The target was an HTH hxlR-type domain-containing protein: MGLVRDVLARVGDKWTVLVITTLGDGPLRFTALHERIAGVSQRMLSQTLRSLTRDGLITRTAYAEVPPRVEYELTPLGRSLSDTVTHVVRWVQAHQIEIVHNREVFDGAGSAAP

The starting binder was a nanobody, numbered here sequentially along its chain: QVQLVESGGGLVQAGGSLRLSCTASGRTLDILIVAWFRQAPGKERDRVSAIVLIFDETWYHDSVKGRFTISRDNAKNTVYLQMNSLKPEDTAVYYCAASTSLSGISESKMDYWGQGTQVTVSS

Structure prediction before any mutation:
């Protein structure tokens, strides 16, 4: 199922995780998100926000002002994804010593393997 | 359970520098975000800087950008705040805080707090 693969890829996407984390503190405008997420381009941020909006992980609200004010806000579904990412990160950290050791054993024994 | 201990505060003249340290002990692998806050007398506590540890992604309040740098040393379970070009308005108690989730970097998202360290910048 392509949806599951797409969502799993999103869990590992740096910009998705940073947008969701940043919006955890409340609604923000595009410019505020861009200022808060170091290194993200306007095109990458726009693309990320569009994808997250499409999946219902955030909402985009345009207020009728001059100039128009647009805000992004994390949905309950988006908060649930943030919790899932947190659990994945904690799993890696909890097993870090074992994983590093297993890698060292593999790399020392199998670096010449086919 | 996580314990955070700040150090490196003190008195410095305007234009000077200080480096604050926040050393974590206990279940330090649970920590995903570390942030520095400060509170001047009679004022609200403000977020100064933060780091999302898995990406080394940093944030700075506009009033400190270019002057303060947050960094970390994983081997020592320590996060630093290098404060350069200090001004009298930087005078405050500085707090280290940590979150065990990726829920945000605001004060309400922090699970653990240090006791604070005084920074005083004289003219």
């Amino acid at each position: 199922m392509g949806l599951v693969r797409d969502v799993l890829a999103r869990v590992g996407d740096k910009w998705t995780v940073l947008v969701i984390t940043t919006l955890g503190d409340g609604p923000l405008r595009f410019t505020a998100l861009h200022e808060r997420i170091a290194g993200v381009s306007q095109r990458m941020l726009s693309q990320t926000l569009r994808s997250l909006t499409r999946d219902g992980l955030i909402t985009r609200t345009a207020y009728a002002e001059v100039p128009p004010r647009v805000e992004y806000e994390l949905t309950p579904l988006g908060r649930s994804l943030s919790d899932t990412v947190t659990h994945v990160v904690r799993w890696v950290q909890a097993h870090q010593i074992e994983i590093v050791h297993n890698r060292e054993v593999f790399d020392g024994a199998g670096s010449a393997a086919p | 359970q996580v314990q955070l201990v700040e150090s490196g505060g003190g008195l410095v003249q305007a234009g000077g520098s200080l480096r604050l340290s926040c050393t974590a002990s206990g279940r330090t692998l649970d920590i995903l975000i570390v942030a520095w806050f400060r509170q001047a007398p009679g004022k609200e506590r403000d977020r100064v800087s933060a780091i999302v540890l898995i990406f080394d992604e940093t944030w700075y309040h506009d009033s400190v950008k270019g002057r303060f740098t947050i960094s970390r040393d994983n081997a020592k379970n320590t996060v630093y705040l290098q404060m350069n070009s200090l001004k009298p308005e930087d005078t405050a108690v500085y707090y280290c805080a940590a979150s065990t989730s990726l829920s945000g970097i605001s004060e309400s998202k922090m699970d653990y707090w240090g006791q604070g360290t005084q920074v005083t910048v004289s003219s």

All structures and outcomes below were predicted by computer, and none was measured in an experiment.

When F55→E/T58→A was introduced into the starting design, the initial reference, predicted binding was greatly weakened. In the binder's CDR2, F55 had rested against target K14, V17 and L18, while T58 only grazed the target. The mutant could not be placed reliably, so its contacts were unknown. A carboxylate probably suited that largely nonpolar patch poorly, although the two mutations were not separated.

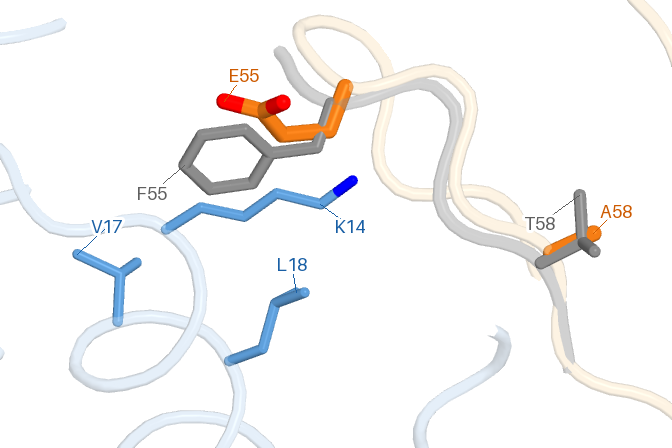
F55→E/T58→A is laid onto the reference pose near target K14, V17 and L18, with old side chains gray, new ones orange and target residues blue. Each close-up shows one of several predicted models, with close polar atoms joined by dashes; the text follows the consensus of the predictions, so the two can differ.

With L32→D/I54→V engineered into the binder, the target was predicted to find it a much looser partner. Binder L32 in CDR1 and I54 in CDR2 had both leaned on target V89, and no trustworthy arrangement emerged for the mutant. Valine only shortens a nonpolar side chain, so placing a charged aspartate beside a hydrophobic target residue seemed the likelier problem.

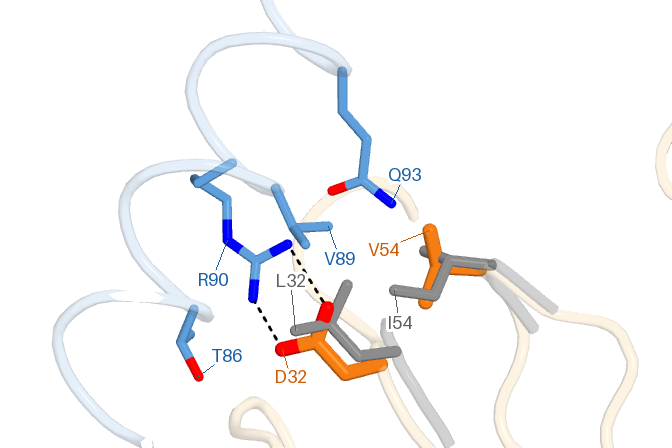
L32→D/I54→V is shown with target T86, V89, R90 and Q93.

L102→R/S103→R on the binder: predicted binding fell far below the reference. In CDR3, the backbone of L102 had hydrogen-bonded to target T21, S82 and T86, while binder S103 made little contact. The mutant's position on the target was uncertain. Two long, charged side chains may have kept the loop from approaching closely enough to form those bonds.

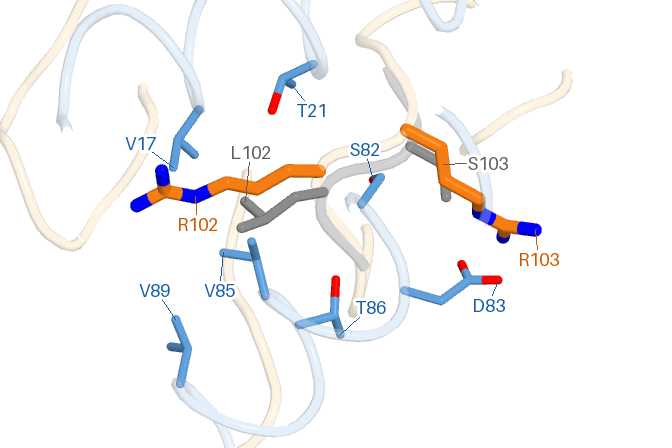
L102→R/S103→R is laid onto the reference pose near target T21, S82, V85 and T86.

When F55→T/E57→N was introduced, predicted binding was weakened. Binder T55 still reached target K14 and L18 but lost V17. Binder N57 kept the glutamate's contacts with target L18 and A38 and added I37, and framework R47 gained a salt bridge to target D25. These gains apparently did not make up for exchanging a broad aromatic ring for a small, partly polar side chain.

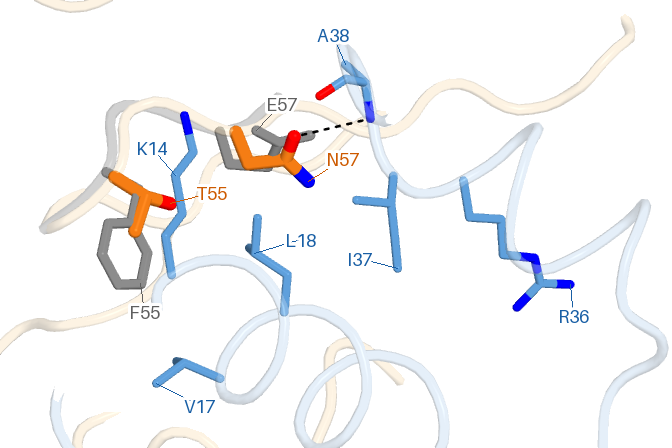
F55→T/E57→N is shown with target K14, V17, L18, I37 and A38.

Once L29→I/F55→L was built in, the binder was modelled as a looser partner. Its I29 settled against target Q93 and A94, where leucine had hardly made contact, and a few contacts appeared elsewhere. However, binder L55 retained only target V17, and binder E57 stopped packing against target A38. This suggested that position 55 needed the ring's size and shape as well as its hydrophobicity.

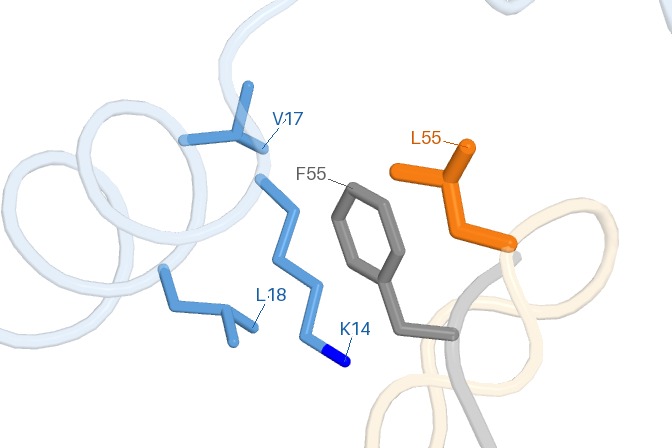
F55→L is shown with target K14, V17 and L18.

S103→Q/K109→Y on the binder: computed binding went down against the reference. Binder Q103 gained a hydrogen bond to target D83. Binder Y109 kept the lysine's bond to the backbone of target G24, lay against that residue and also hydrogen-bonded to target R79. The salt bridge from binder R47 to target D25 appeared too. These added contacts did not explain the decline.

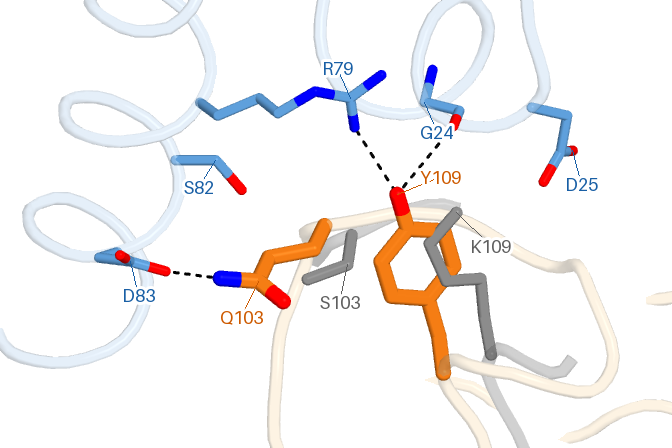
S103→Q/K109→Y is shown with target G24, D25, R79 and D83.

When E57→H/I105→M was introduced, predicted binding improved, and this mutant became the reference. Binder H57 kept its contacts with target L18 and A38, including the hydrogen bond to the A38 backbone, and extended to I37. Binder M105 preserved a backbone bond to target D25 and added packing against T21, while binder R47 formed a salt bridge with target D25. The imidazole ring and flexible methionine plausibly fitted the surface more fully, but neither could be credited alone.

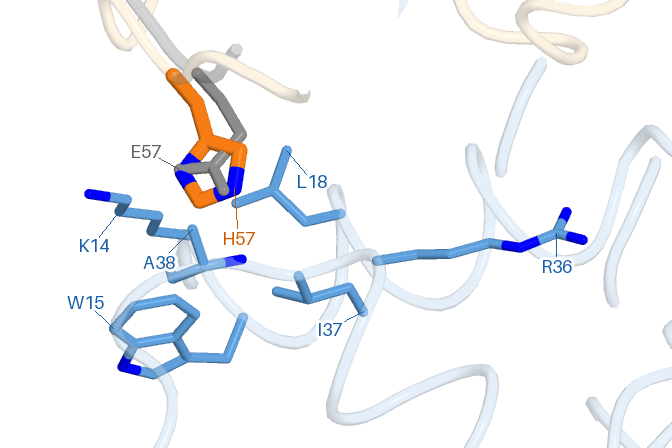
E57→H is shown with target L18, R36, I37 and A38.

With F55→L/K109→D engineered into this new reference, the target was expected to find it a far looser partner. Binder L55 no longer reached target K14. Binder D109 gave up the hydrogen bond to target G24 and put a negative charge near target D25. Binder V52, H57 and M105 also lost contacts. Reduced packing and charge repulsion could both have contributed.

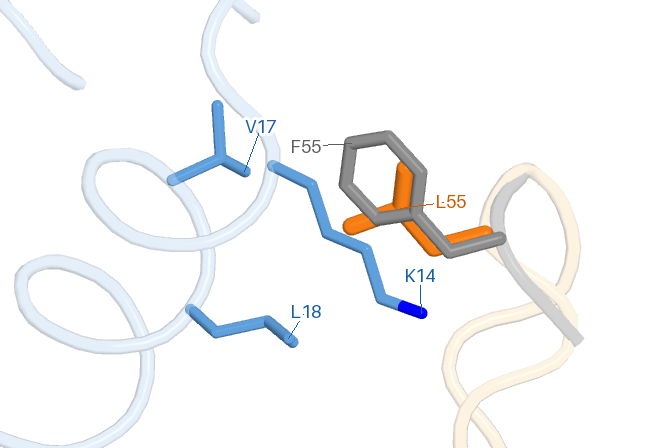
F55→L is shown beside target K14, V17 and L18.

L32→W/I33→T on the binder: predicted binding dropped steeply. In the reference, binder L32 lay against target V89 and R90; tryptophan kept V89 but traded R90 for V17. Binder I33 had only brushed target T21, and threonine made no lasting contact. The bulky indole may have fitted poorly, or the isoleucine may have helped support the binder's own loops.

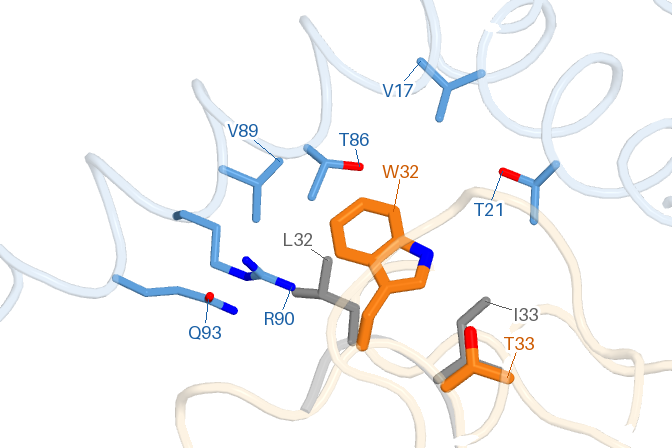
L32→W/I33→T is shown with target V17, T21, V89 and R90.

When L29→F/I54→P was introduced, predicted binding was left essentially unchanged, and the reference was kept. Binder F29 retained a backbone bond to target Q93 and added packing against Q93 and A94, while binder P54 still met target V89. Other CDR1 contacts were gained, but binder V52 and F55 both lost their packing against target L18, and binder L102 lost its bond to target T21. The gains and losses may have cancelled.

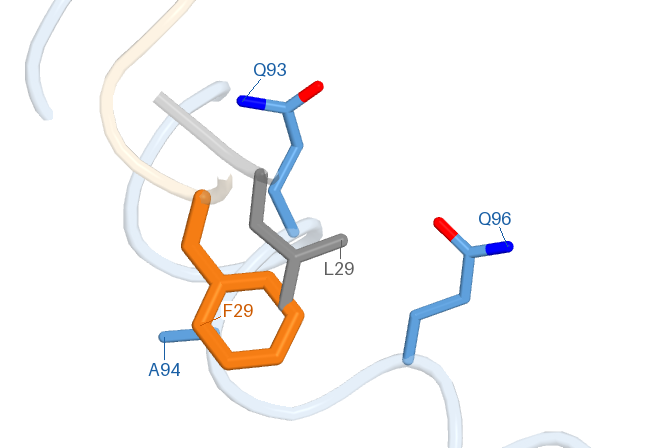
L29→F is shown with target Q93, A94 and Q96.

Carrying L32→W/L102→V, the binder was computed to be a much looser partner. Its W32 again exchanged target R90 for V17, and its I54 came away from target V89. Binder V102 kept packing against target V85 and added T86, but lost the backbone bond to S82. A second large decline with tryptophan pointed to crowding at position 32, although that mutation was never tested alone.

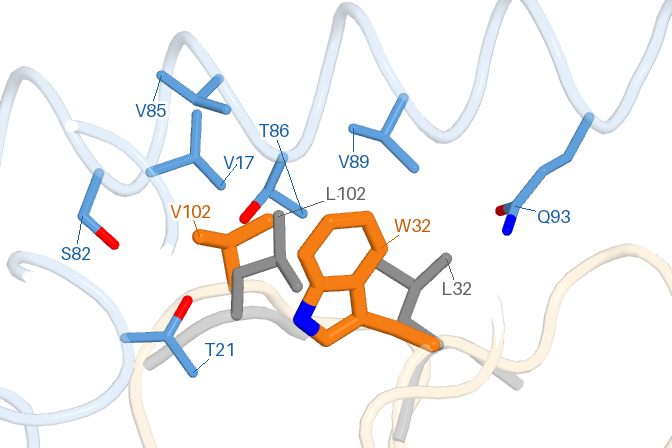
L32→W/L102→V is shown with target V17, S82, V85, T86 and V89.

T100→W/M105→D on the binder: modelled binding was down relative to the reference. Binder W100 kept its backbone bond to target R90 and also lay against that residue. Binder D105 kept the backbone bond to target D25 and gained a salt bridge to R36, but lost methionine's packing against T21 and brought its own carboxylate close to that of D25. Repulsion and lost packing may have outweighed the new ion pair.

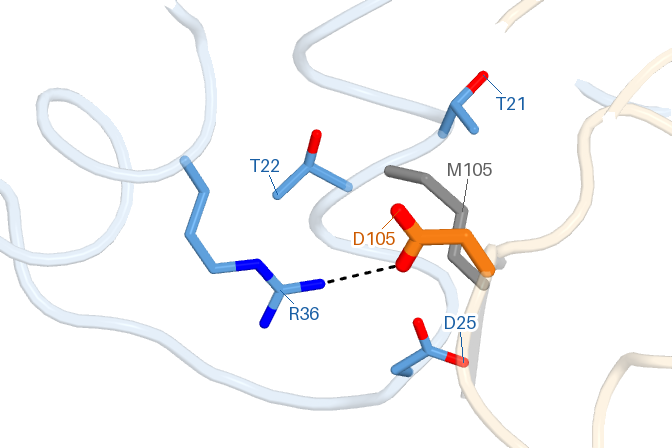
M105→D is shown with target T21, T22, D25 and R36.

When G104→R/K109→V was introduced, predicted binding was sharply weakened. Binder G104 had sat at the fringe of target T21, G24 and D25, and binder K109 had hydrogen-bonded to target G24. Neither replacement held a steady contact. Backbone bonds from binder L102 to target S82 and from binder M105 to target D25 also vanished, suggesting that CDR3 had shifted.

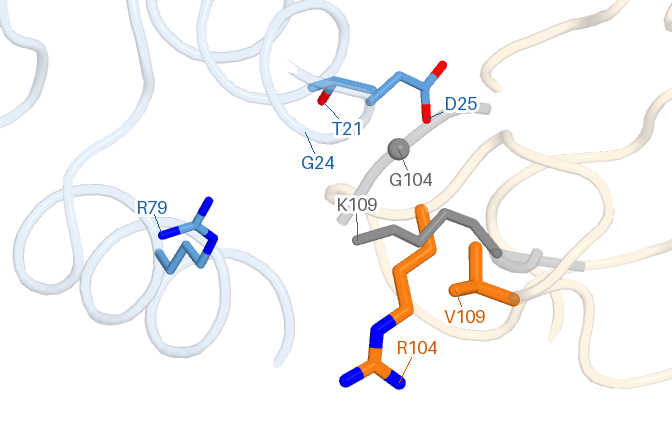
G104→R/K109→V is shown with target T21, G24, D25 and R79.

With G104→R/K109→R engineered in, the target was again predicted to find the binder a far looser partner. Binder R109 remained near the like-charged target R79 and lacked the bond to G24. Binder L102 lost its backbone bonds to target S82 and T86, though binder S103 picked one up to S82. Since keeping the positive charge at 109 brought no rescue, suspicion fell on the shared loss of glycine, which permits backbone conformations that other residues adopt poorly.

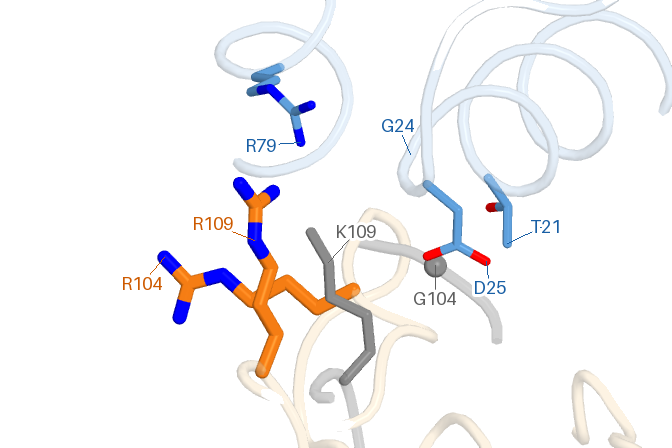
G104→R/K109→R is shown with target T21, G24, D25 and R79.

L29→S/I54→V on the binder: predicted binding went up, and both mutations were carried into the reference. Binder S29 kept the backbone bond to target Q93, and binder V54 stayed against target V89. Nearby, binder I31 gained a backbone bond to target Q93, and binder L32 reached target T86. The smaller side chains perhaps let CDR1 settle closer. The result also supported the inference that aspartate had been the main liability in L32→D/I54→V.

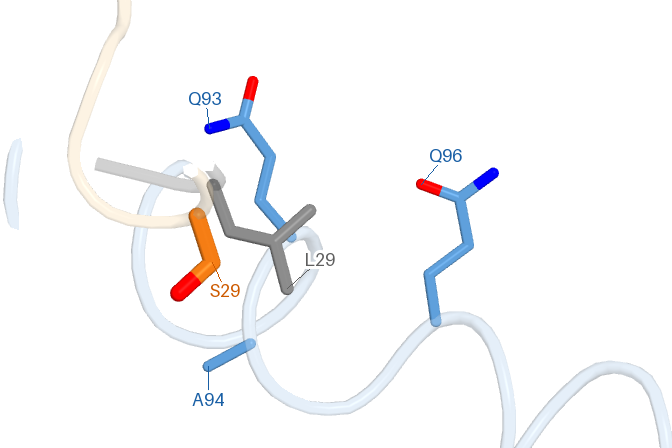
L29→S is shown with target Q93, A94 and Q96.

When V52→D/S101→K was introduced into that reference, predicted binding was severely weakened. Binder V52 had packed against target L18, which aspartate scarcely reached. Binder K101 made firmer contact with target T86 than serine had, but binder I31 lost its bond to target Q93, and binder L102 its packing against target V85. Placing a carboxylate beside a leucine was probably costly, and the lysine may have displaced its neighbours.

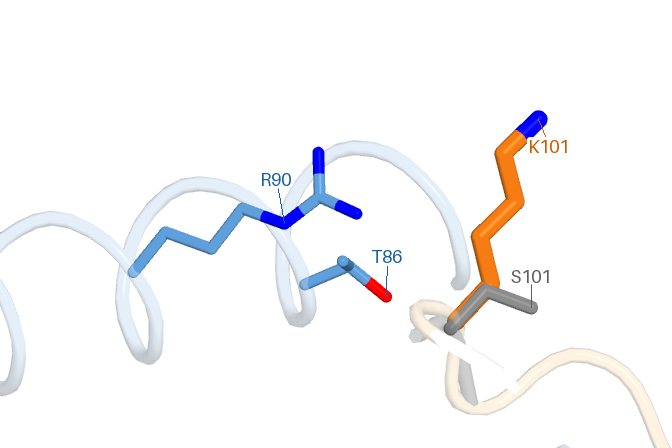
S101→K is shown with target T86 and R90.

With L32→M/S103→G built in, the binder was modelled as a tighter partner and became the reference. Its M32 touched target T86, V89 and R90 just as leucine had, and its G103, like serine, only skimmed the target. The contacts therefore offered no clear explanation. Unbranched methionine may have adapted better to the helix surface, or glycine may have eased the CDR3 backbone.

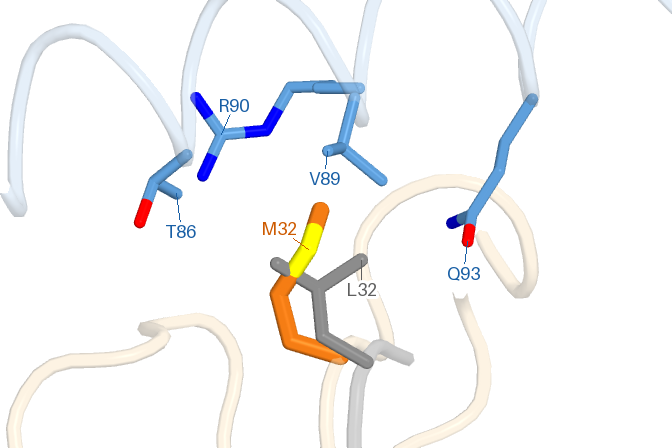
L32→M is shown with target T86, V89, R90 and Q93.

F55→L/M105→I on the binder: computed binding was far below the reference. Binder L55 held target V17 and L18 but lost K14, while the restored isoleucine at 105 kept the backbone bond to target D25. In CDR1, S29 lost packing against target Q93 and A94, and D30 lost a salt bridge to target R90. Every mutant lacking binder F55 had fared worse, which argued for the ring's importance even though each carried a second mutation.

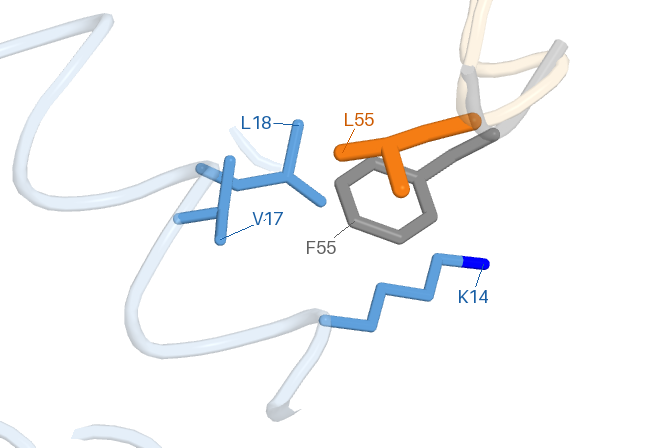
F55→L is shown next to target K14, V17 and L18.

When D30→N/S106→T was introduced, predicted binding was greatly weakened. Neutral N30 on the binder could not keep the salt bridge to target R90. Binder T106 retained packing and a backbone bond with target D25 but lost serine's side-chain hydrogen bond. The reference's salt bridge from binder K109 to target D25 also disappeared, as did packing between binder H57 and target A38. These polar contacts seemingly depended on exact charge and geometry, leaving little room even for conservative mutations.

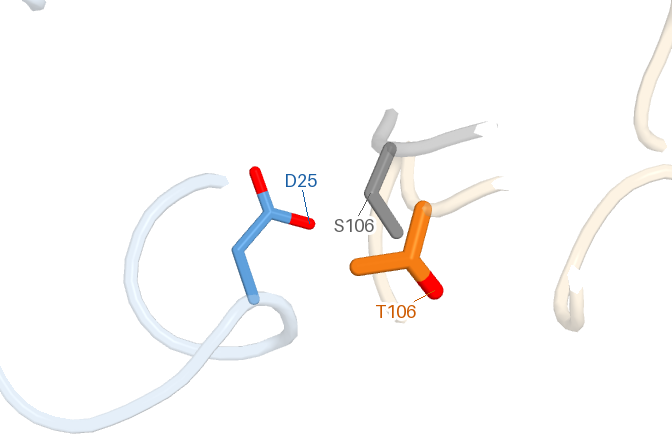
S106→T is shown with target D25.

The best design overall combined L29→S/L32→M/I54→V/E57→H/S103→G/I105→M. It was predicted to bind far better than the starting nanobody, with a confidently modelled interface.

Its sequence was: QVQLVESGGGLVQAGGSLRLSCTASGRTSDIMIVAWFRQAPGKERDRVSAIVLVFDHTWYHDSVKGRFTISRDNAKNTVYLQMNSLKPEDTAVYYCAASTSLGGMSESKMDYWGQGTQVTVSS

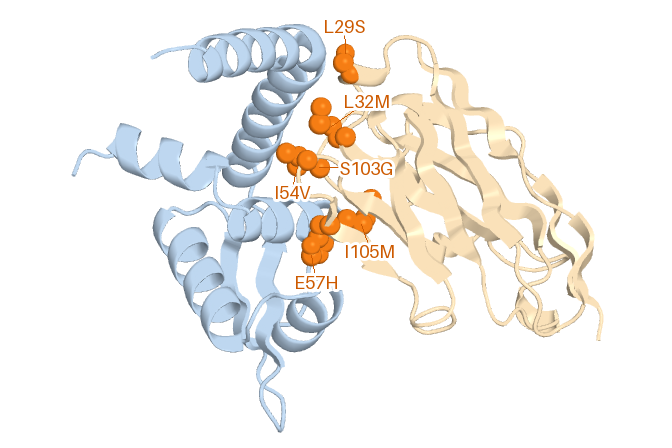
The whole final complex is shown with the target pale blue, the binder pale orange and the side chains that differ from the start as orange spheres.

Taken together, the predictions favored a binder that covered the target's nonpolar patches with well-sized side chains. Around target K14, V17, L18, I37 and A38, that meant valine at binder position 52, phenylalanine at 55 and histidine at 57, with binder W59 against target R36. Along target T86, V89 and R90, it meant methionine at binder position 32 and a compact hydrophobic residue such as valine at 54. Serine sufficed at 29, where the CDR1 backbone bonded to target Q93, while aspartate at 30 paired with target R90.

In CDR3, the predictions favored preserving the backbone hydrogen bonds of T100, L102 and M105, with glycines at 103 and 104. Target D25 was best met by the hydroxyl of binder S106 and the positive charges of binder R47 and K109. With the caveat that mutations always came in pairs, the changes to avoid in the binder were replacing F55, putting acidic residues at 32, 52, 105 or 109, adding bulk at 32, 103 or 104, and disturbing the polar contacts of D30 and S106.